Fitting a minibinder to a DUF3231 family protein

A tryptophan sits on a helix of our target, a DUF3231 family protein from Priestia, offering its broad ring to a partner. Around it lie further helices and loops, with nonpolar patches set among charged side chains. Our binder has 66 residues and three helices. Every structure here is modelled, and each effect comes from a computed assessment of the interface, not from measurement.

Target sequence: MQKKNRLTSPEMANLWTHYIRETLSICVNKYMLHTIQDPEIHSLFQTALHYSLKHIDTLKALFKKEKFPIPKGFTEEDVNLEAPPLFTDVLCLKSLYMMSTHGHNEMSLSFTTSLRPDIVDFYYQCNLNAMEIYKKLRIFLFQNNFISNHLLT

Starting binder: SIKKASKKLQFELRAFIQFLKGNPSFSEEEVESYFEDLFKAFDEFQEALLDNDDFEELEEEFEEFN

Modelled complex:
């Protein structure tokens, strides 16, 4: 079935790739929320999950409007919430830091390569959400004296 | 190429899926390096898609992830 030609191929590629990445982030965050014990770290992951879920809802609505097939992505079938905890709370924080950093960079590239106002607005909001998570993470790491030694050193 | 970038990304993603299912193929000490490799594979795939102006080839790559 032919896709709608109103979005450029780069815009569709960015949206598709972002969708896949967001579904992966949802799975990771759900898994880690099952294992994290520190309530402040848990709150950071809940915020990150909340944003990813909102972004996915927006992406799904956009794909439906454009008549673009919604990719399967990653689903609850791709995660075992009953798996033993593999990461400490600190390692979970490092993982969130790396995912937030890359997510912000990826969304910034997608932002600067998008022309349609609704796509530009979507990535603008995604970047704001990513910056909020990063800021909260840095404040938490600084307040708990993790910054000067890196998360894993 | 799109095919090379797709294959690399699928390799990294399958290892991550096994981790999420409780069967990690990497250790705690490898976590940072693994995430760097995974995200580089994502970036290279996105760049390969952005450089491609053949929509039918892009559609084929979408089907490989479904």
């Amino acid at each position: 079935m032919q896709k709608k030609n109103r979005l450029t191929s780069p815009e569709m590629a960015n949206l598709w790739t972002h969708y896949i990445r967001e579904t992966l982030s949802i799975c990771v965050n759900k898994y880690m929320l099952h294992t994290i014990q520190d309530p402040e770290i848990h709150s950071l992951f809940q915020t990150a999950l909340h944003y990813s879920l909102k972004h996915i809802d927006t992406l799904k609505a956009l794909f439906k409007k454009e008549k673009f097939p919604i990719p399967k992505g990653f689903t609850e079938e791709d995660v075992n919430l009953e798996a033993p905890p593999l990461f400490t709370d600190v390692l979970c924080l490092k993982s969130l830091y790396m995912m937030s950093t890359h997510g912000h960079n990826e969304m910034s590239l997608s932002f600067t390569t998008s022309l349609r106002p609704d796509i530009v607005d979507f990535y603008y909001q995604c970047n704001l959400n990513a910056m909020e998570i990063y800021k909260k993470l840095r404040i938490f790491l600084f307040q708990n004296n993790f910054i000067s030694n890196h998360l894993l050193t | 190429s799109i095919k090379k970038a797709s294959k690399k990304l699928q390799f990294e993603l399958r290892a991550f899926i096994q981790f999420l299912k409780g069967n990690p193929s990497f250790s705690e000490e490898e976590v940072e390096s693994y995430f760097e490799d995974l995200f580089k594979a994502f970036d290279e795939f996105q760049e390969a898609l952005l450089d491609n102006d053949d929509f039918e080839e892009l559609e084929e790559e979408f089907e490989e992830f479904n």

Each mutant makes one swap in the best design so far, which at first is the starting binder.

What happens with F35L, in the binder's second helix? Prediction: affinity is about the same. Leucine lies against the target's Ser95 and Met98 just as phenylalanine does, so an aromatic ring seems optional here.

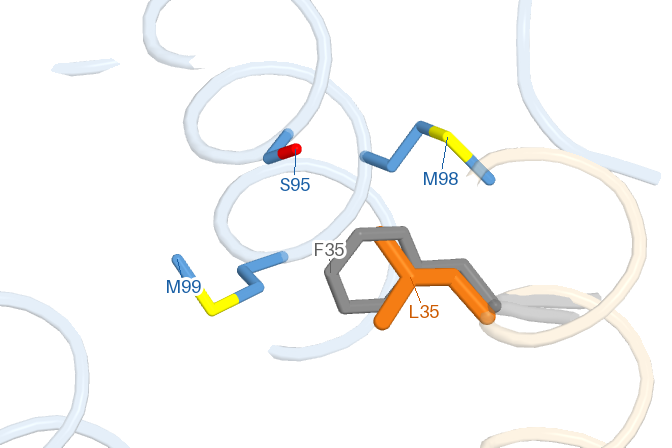
F35L beside the target's Ser95, Met98 and Met99, with the old side chain gray, the new one orange and target residues blue. The close-ups each come from a single predicted structure, whose polar contacts are dashed; a bond that most other predictions lack is treated as absent in the text.

What about reversing the next residue's charge with E36K? Prediction: the complex is neither stabilized nor destabilized. Glutamate only grazes the target's Met98, and lysine only grazes its Thr153, so neither charge has much to work with.

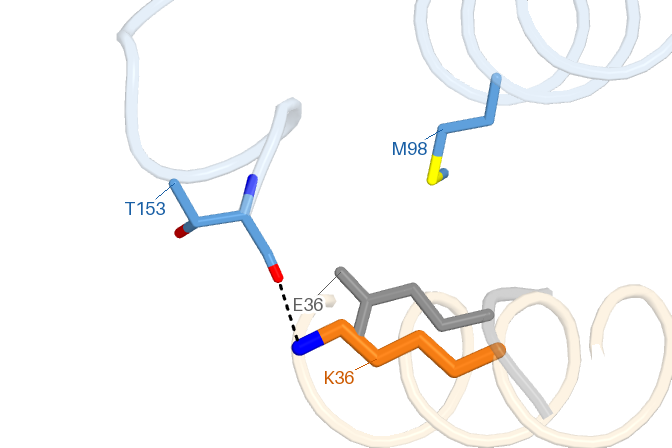
E36K with the target's Met98 and Thr153.

How does N66P fare at the binder's last residue? Prediction: affinity is essentially unchanged. Asparagine rests on the target's Pro71, while proline finds no lasting partner. Elsewhere, binder Asp43 gains a salt bridge to target Arg21. The terminal contact appears dispensable.

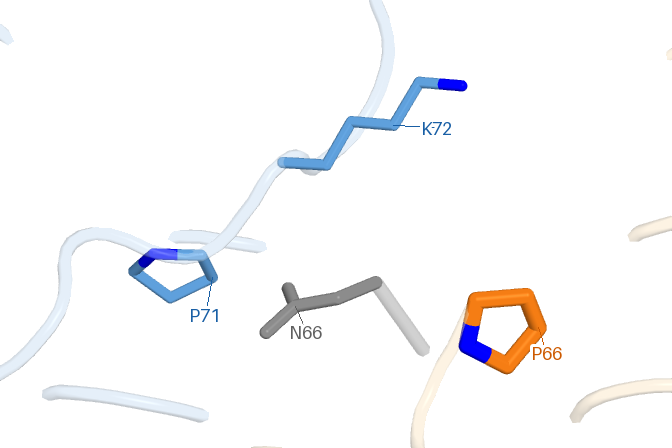
N66P with the target's Pro71 and Lys72.

What does F62L do in the third helix? Prediction: stability holds about level. Phenylalanine touches the target's Trp16 and Phe68, and leucine keeps only Trp16. A smaller nonpolar side chain apparently suffices.

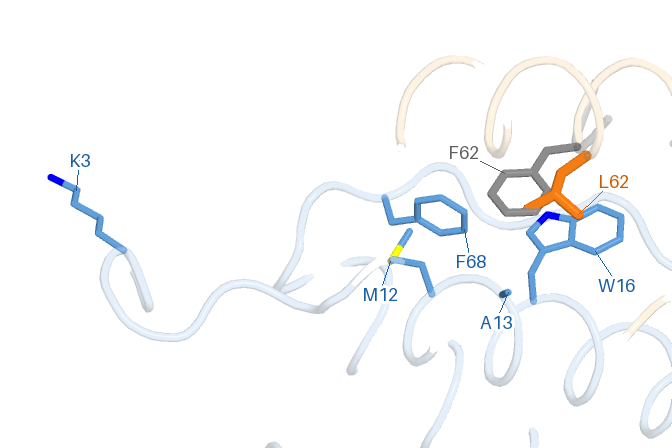
F62L near the target's Trp16 and Phe68.

And F55I, at the start of that helix? Prediction: no real change in affinity. A glancing contact with the target's Ser9 gives way to packing on its Met12, and binder Leu49 reaches target Trp16, without evident benefit.

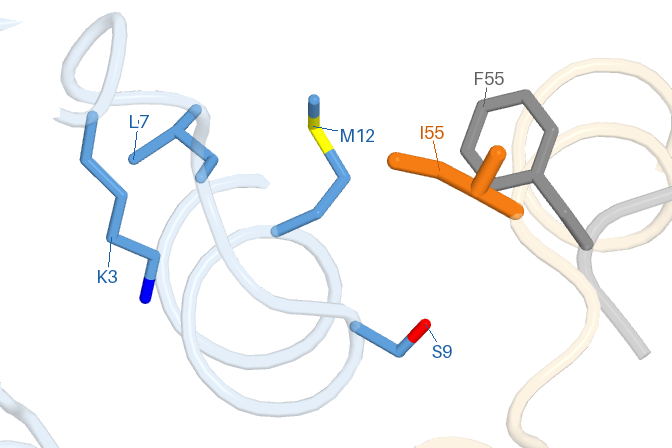
F55I near the target's Ser9 and Met12.

Back at the chain's end, what comes of N66H? Prediction: the complex is about as stable as before. Histidine leaves the target's Pro71, lies against Lys72, and hydrogen bonds to Asp78 and the backbone of Gly73. Such bonds may do little more than replace bonds to water.

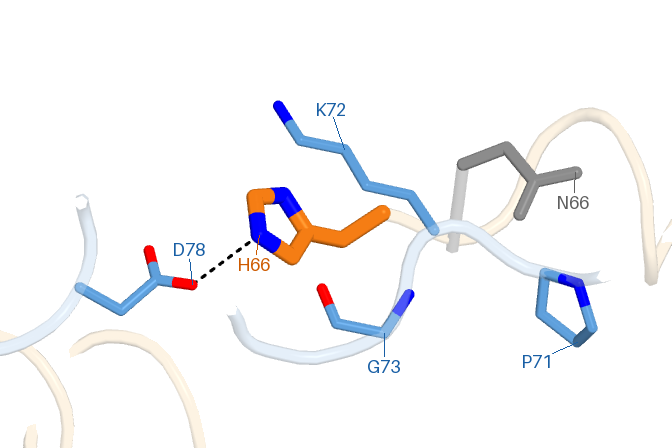
N66H with the target's Pro71, Lys72, Gly73 and Asp78.

What follows from E59L, in the third helix? Prediction: affinity stays where it is. Glutamate has no consistent partner, whereas leucine reaches the target's Phe68. The chemistry matches, but this contact seems too modest to matter.

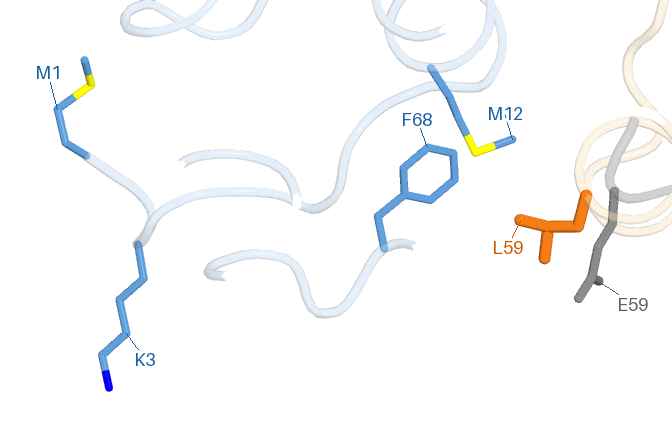
E59L near the target's Met12 and Phe68.

Next door, what about L58F? Prediction: no appreciable shift in stability. Leucine touches the target's Ser9, while the ring spreads over Met12, Ala13, Trp16 and Phe68. Contacts in the binder's first helix rearrange, with Phe19 losing target Leu86, so gains and losses may cancel.

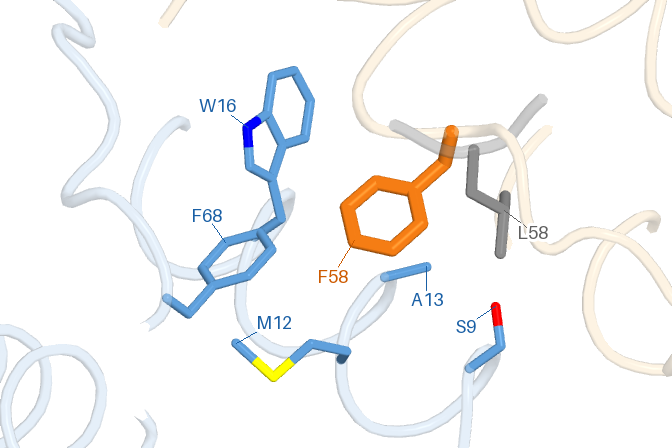
L58F with the target's Ser9, Met12, Ala13, Trp16 and Phe68.

What if we add a hydroxyl with F55Y? Prediction: affinity is much the same. Where phenylalanine skims the target's Ser9, tyrosine packs against Arg6, Ser9 and Met12. However, binder Phe62 loses target Phe68 and binder Phe42 loses target Leu24, perhaps another even trade.

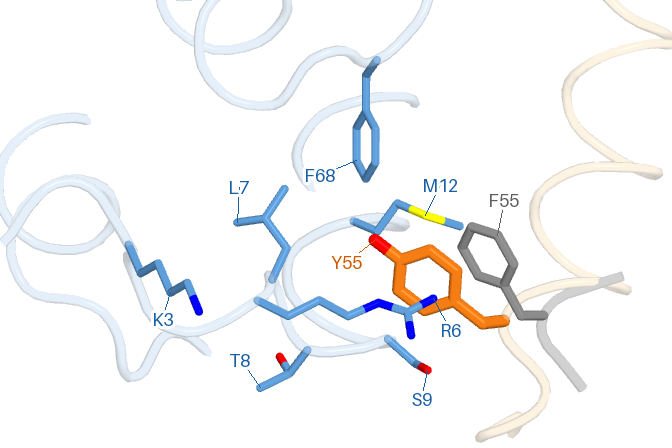
F55Y near the target's Arg6, Ser9 and Met12.

How does the second helix take F35V? Prediction: the swap destabilizes the complex. No reliable binding arrangement emerges, so we cannot inspect new contacts. Since leucine serves here, valine may be too short to reach the target's Ser95 and Met98, and its branching next to the backbone is less suited to a helix.

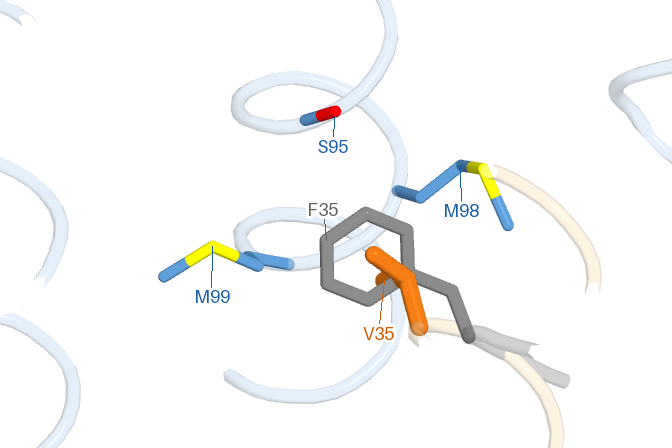
F35V with the target's Ser95, Met98 and Met99.

What is the effect of F62D? Prediction: affinity is lower. Aspartate keeps neither of the ring's contacts with the target's Trp16 and Phe68, and binder Leu20 loses its backbone hydrogen bond to target Asn80. Given that leucine is tolerated, the likely problem is a short, charged group facing a nonpolar surface. We still hold the starting binder.

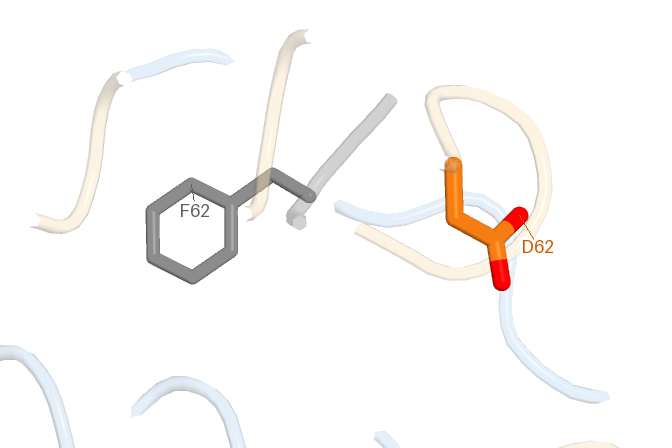
F62D, with the old binder laid onto the new pose and no target residue near enough to draw.

What about E28V, early in the second helix? Prediction: stability hardly moves. Both side chains lean on the target's Leu91, so valine may simply replace the packing supplied by glutamate's carbon atoms.

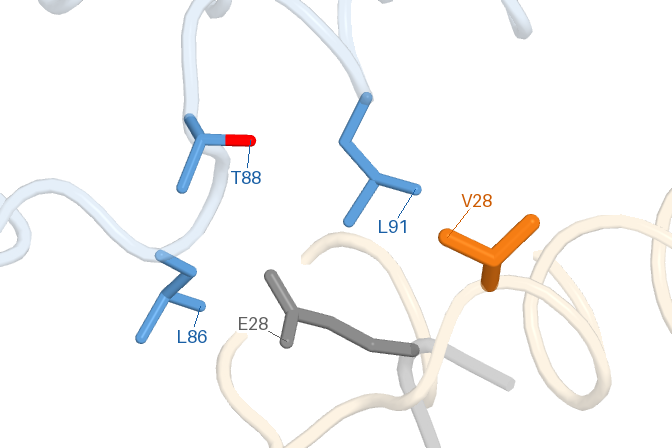
E28V with the target's Leu86, Thr88 and Leu91.

Where does E59F leave us? Prediction: affinity is higher. In place of an unengaged glutamate, phenylalanine packs against the target's Trp16, Phe68 and Pro69. Leucine here reaches only Phe68, which suggests that the larger ring helps by spanning the gap between the two aromatic residues. Farther away, binder Glu28 gains a salt bridge to target Lys94, although the Leu20 backbone bond to target Asn80 goes. This mutant becomes the best design so far.

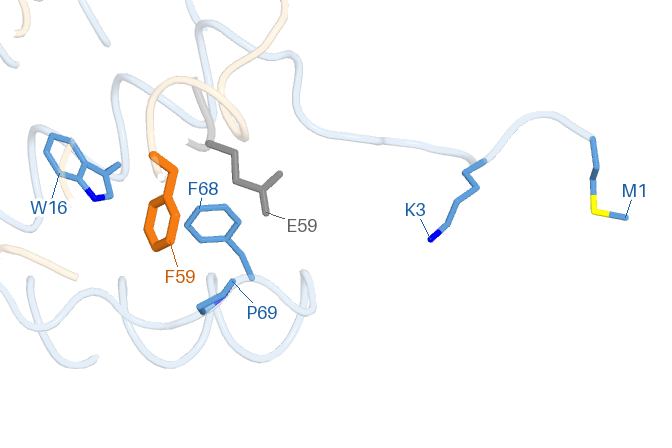
E59F with the target's Trp16, Phe68 and Pro69.

With Phe59 in place, what does Q46R do in the second helix? Prediction: the complex is destabilized. Glutamine packs on the target's Glu106 and Leu109 and hydrogen bonds to Ser110 and the Glu106 backbone. Arginine keeps those bonds, adds one to Asn14 and forms a salt bridge with Glu106, but it also brings positive charge near the target's Arg21. Repulsion, or the cost of burying a charge, may outweigh the additions. We keep glutamine.

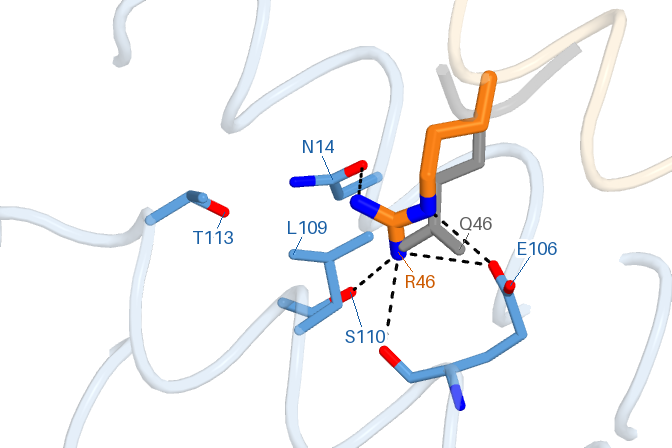
Q46R with the target's Asn14, Glu106, Leu109 and Ser110.

And E32L, in the same helix? Prediction: the swap stabilizes the complex. Glutamate merely brushes the target's Lys94 and Met98, whereas leucine settles against both and against Leu91. Binder Phe35 also gains target Val28 and Phe87. Lysine's long carbon stem probably makes this patch more nonpolar than its charge suggests. Leu32 joins Phe59 in the best design so far.

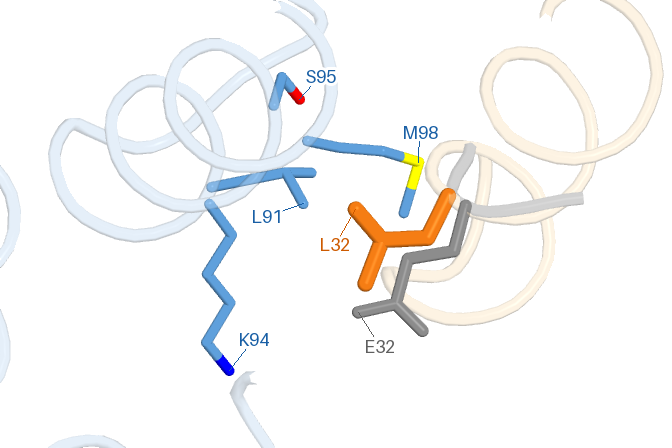
E32L with the target's Leu91, Lys94, Ser95 and Met98.

Turning to the first helix, how does K21H fare? Prediction: affinity drops. Lysine lies against the target's Asp78, while histidine makes only faint contacts along that loop, and binder Leu20 loses target Val28. A long, positive side chain plausibly suits the acidic Glu77 and Asp78 better than a short, mostly neutral ring. Lysine stays.

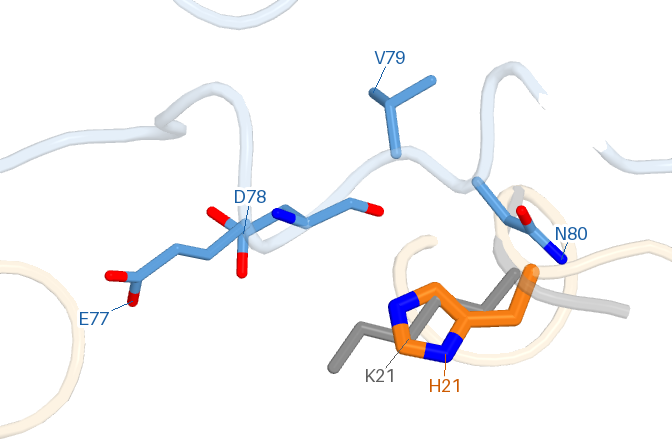
K21H with the target's Glu77, Asp78, Val79 and Asn80.

What about F45W, in the second helix? Prediction: affinity is neither higher nor lower. Phenylalanine just reaches the target's Trp16 and Thr17, while tryptophan packs on both and hydrogen bonds to Thr17. The contacts do not explain why this brings no gain, and the swap is not kept.

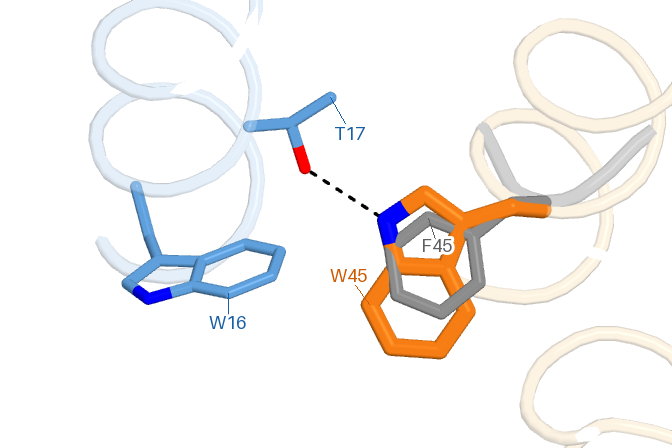
F45W with the target's Trp16 and Thr17.

What does R14E do in the first helix? Prediction: the complex is less stable. Neither side chain holds a contact with the target, so direct contacts cannot explain the result. Binder Leu20 does shift from target Val28 to Val79, and an indirect effect of charge is possible. Arginine stays.

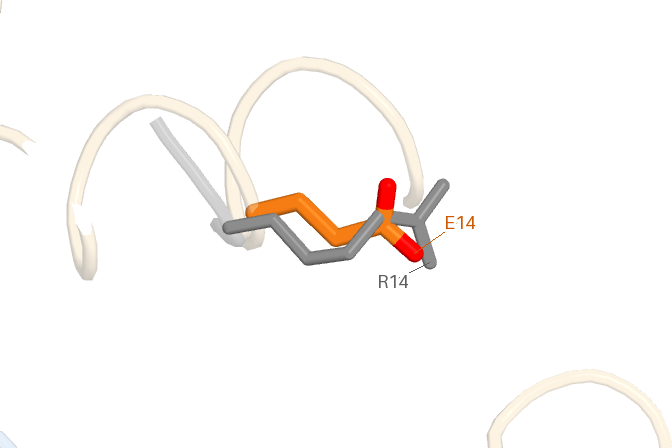
R14E, with no target residue near enough to draw.

The best design overall carries E59F and E32L. Its predicted affinity is far higher than that of the starting binder, and its interface is modelled with confidence.

Final binder: SIKKASKKLQFELRAFIQFLKGNPSFSEEEVLSYFEDLFKAFDEFQEALLDNDDFEELFEEFEEFN

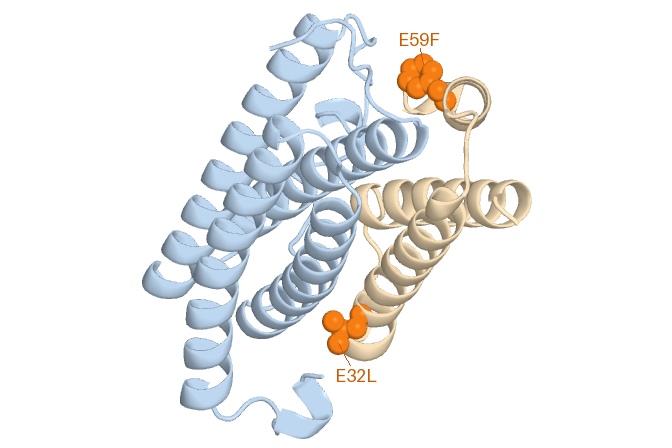
The final complex, with the target pale blue, the binder pale orange and the side chains changed from the start as orange spheres.

So what does this target want? The predictions favor nonpolar coverage of two patches. At the target's Trp16 and Phe68, they favor an aromatic ring at binder position 59, supported by phenylalanine or leucine at 62. Around the target's Leu91, Lys94, Ser95 and Met98, they favor leucine at binder position 32 and phenylalanine or leucine at 35. In the model, binder Leu13, Phe16, Ile17, Phe19, Leu20, Phe39 and Phe42 supply further nonpolar packing, though no mutant tests them.

Among the binder's polar residues, the predictions favor keeping neutral Gln46 by the target's Glu106 and Ser110, Lys21 by its acidic loop and, for unclear reasons, Arg14. They argue against valine at 35, aspartate at 62, arginine at 46, histidine at 21 and glutamate at 14. Binder positions 28, 36, 45, 55, 58 and 66 tolerate the swaps tried, and extra contacts there do not by themselves raise predicted affinity.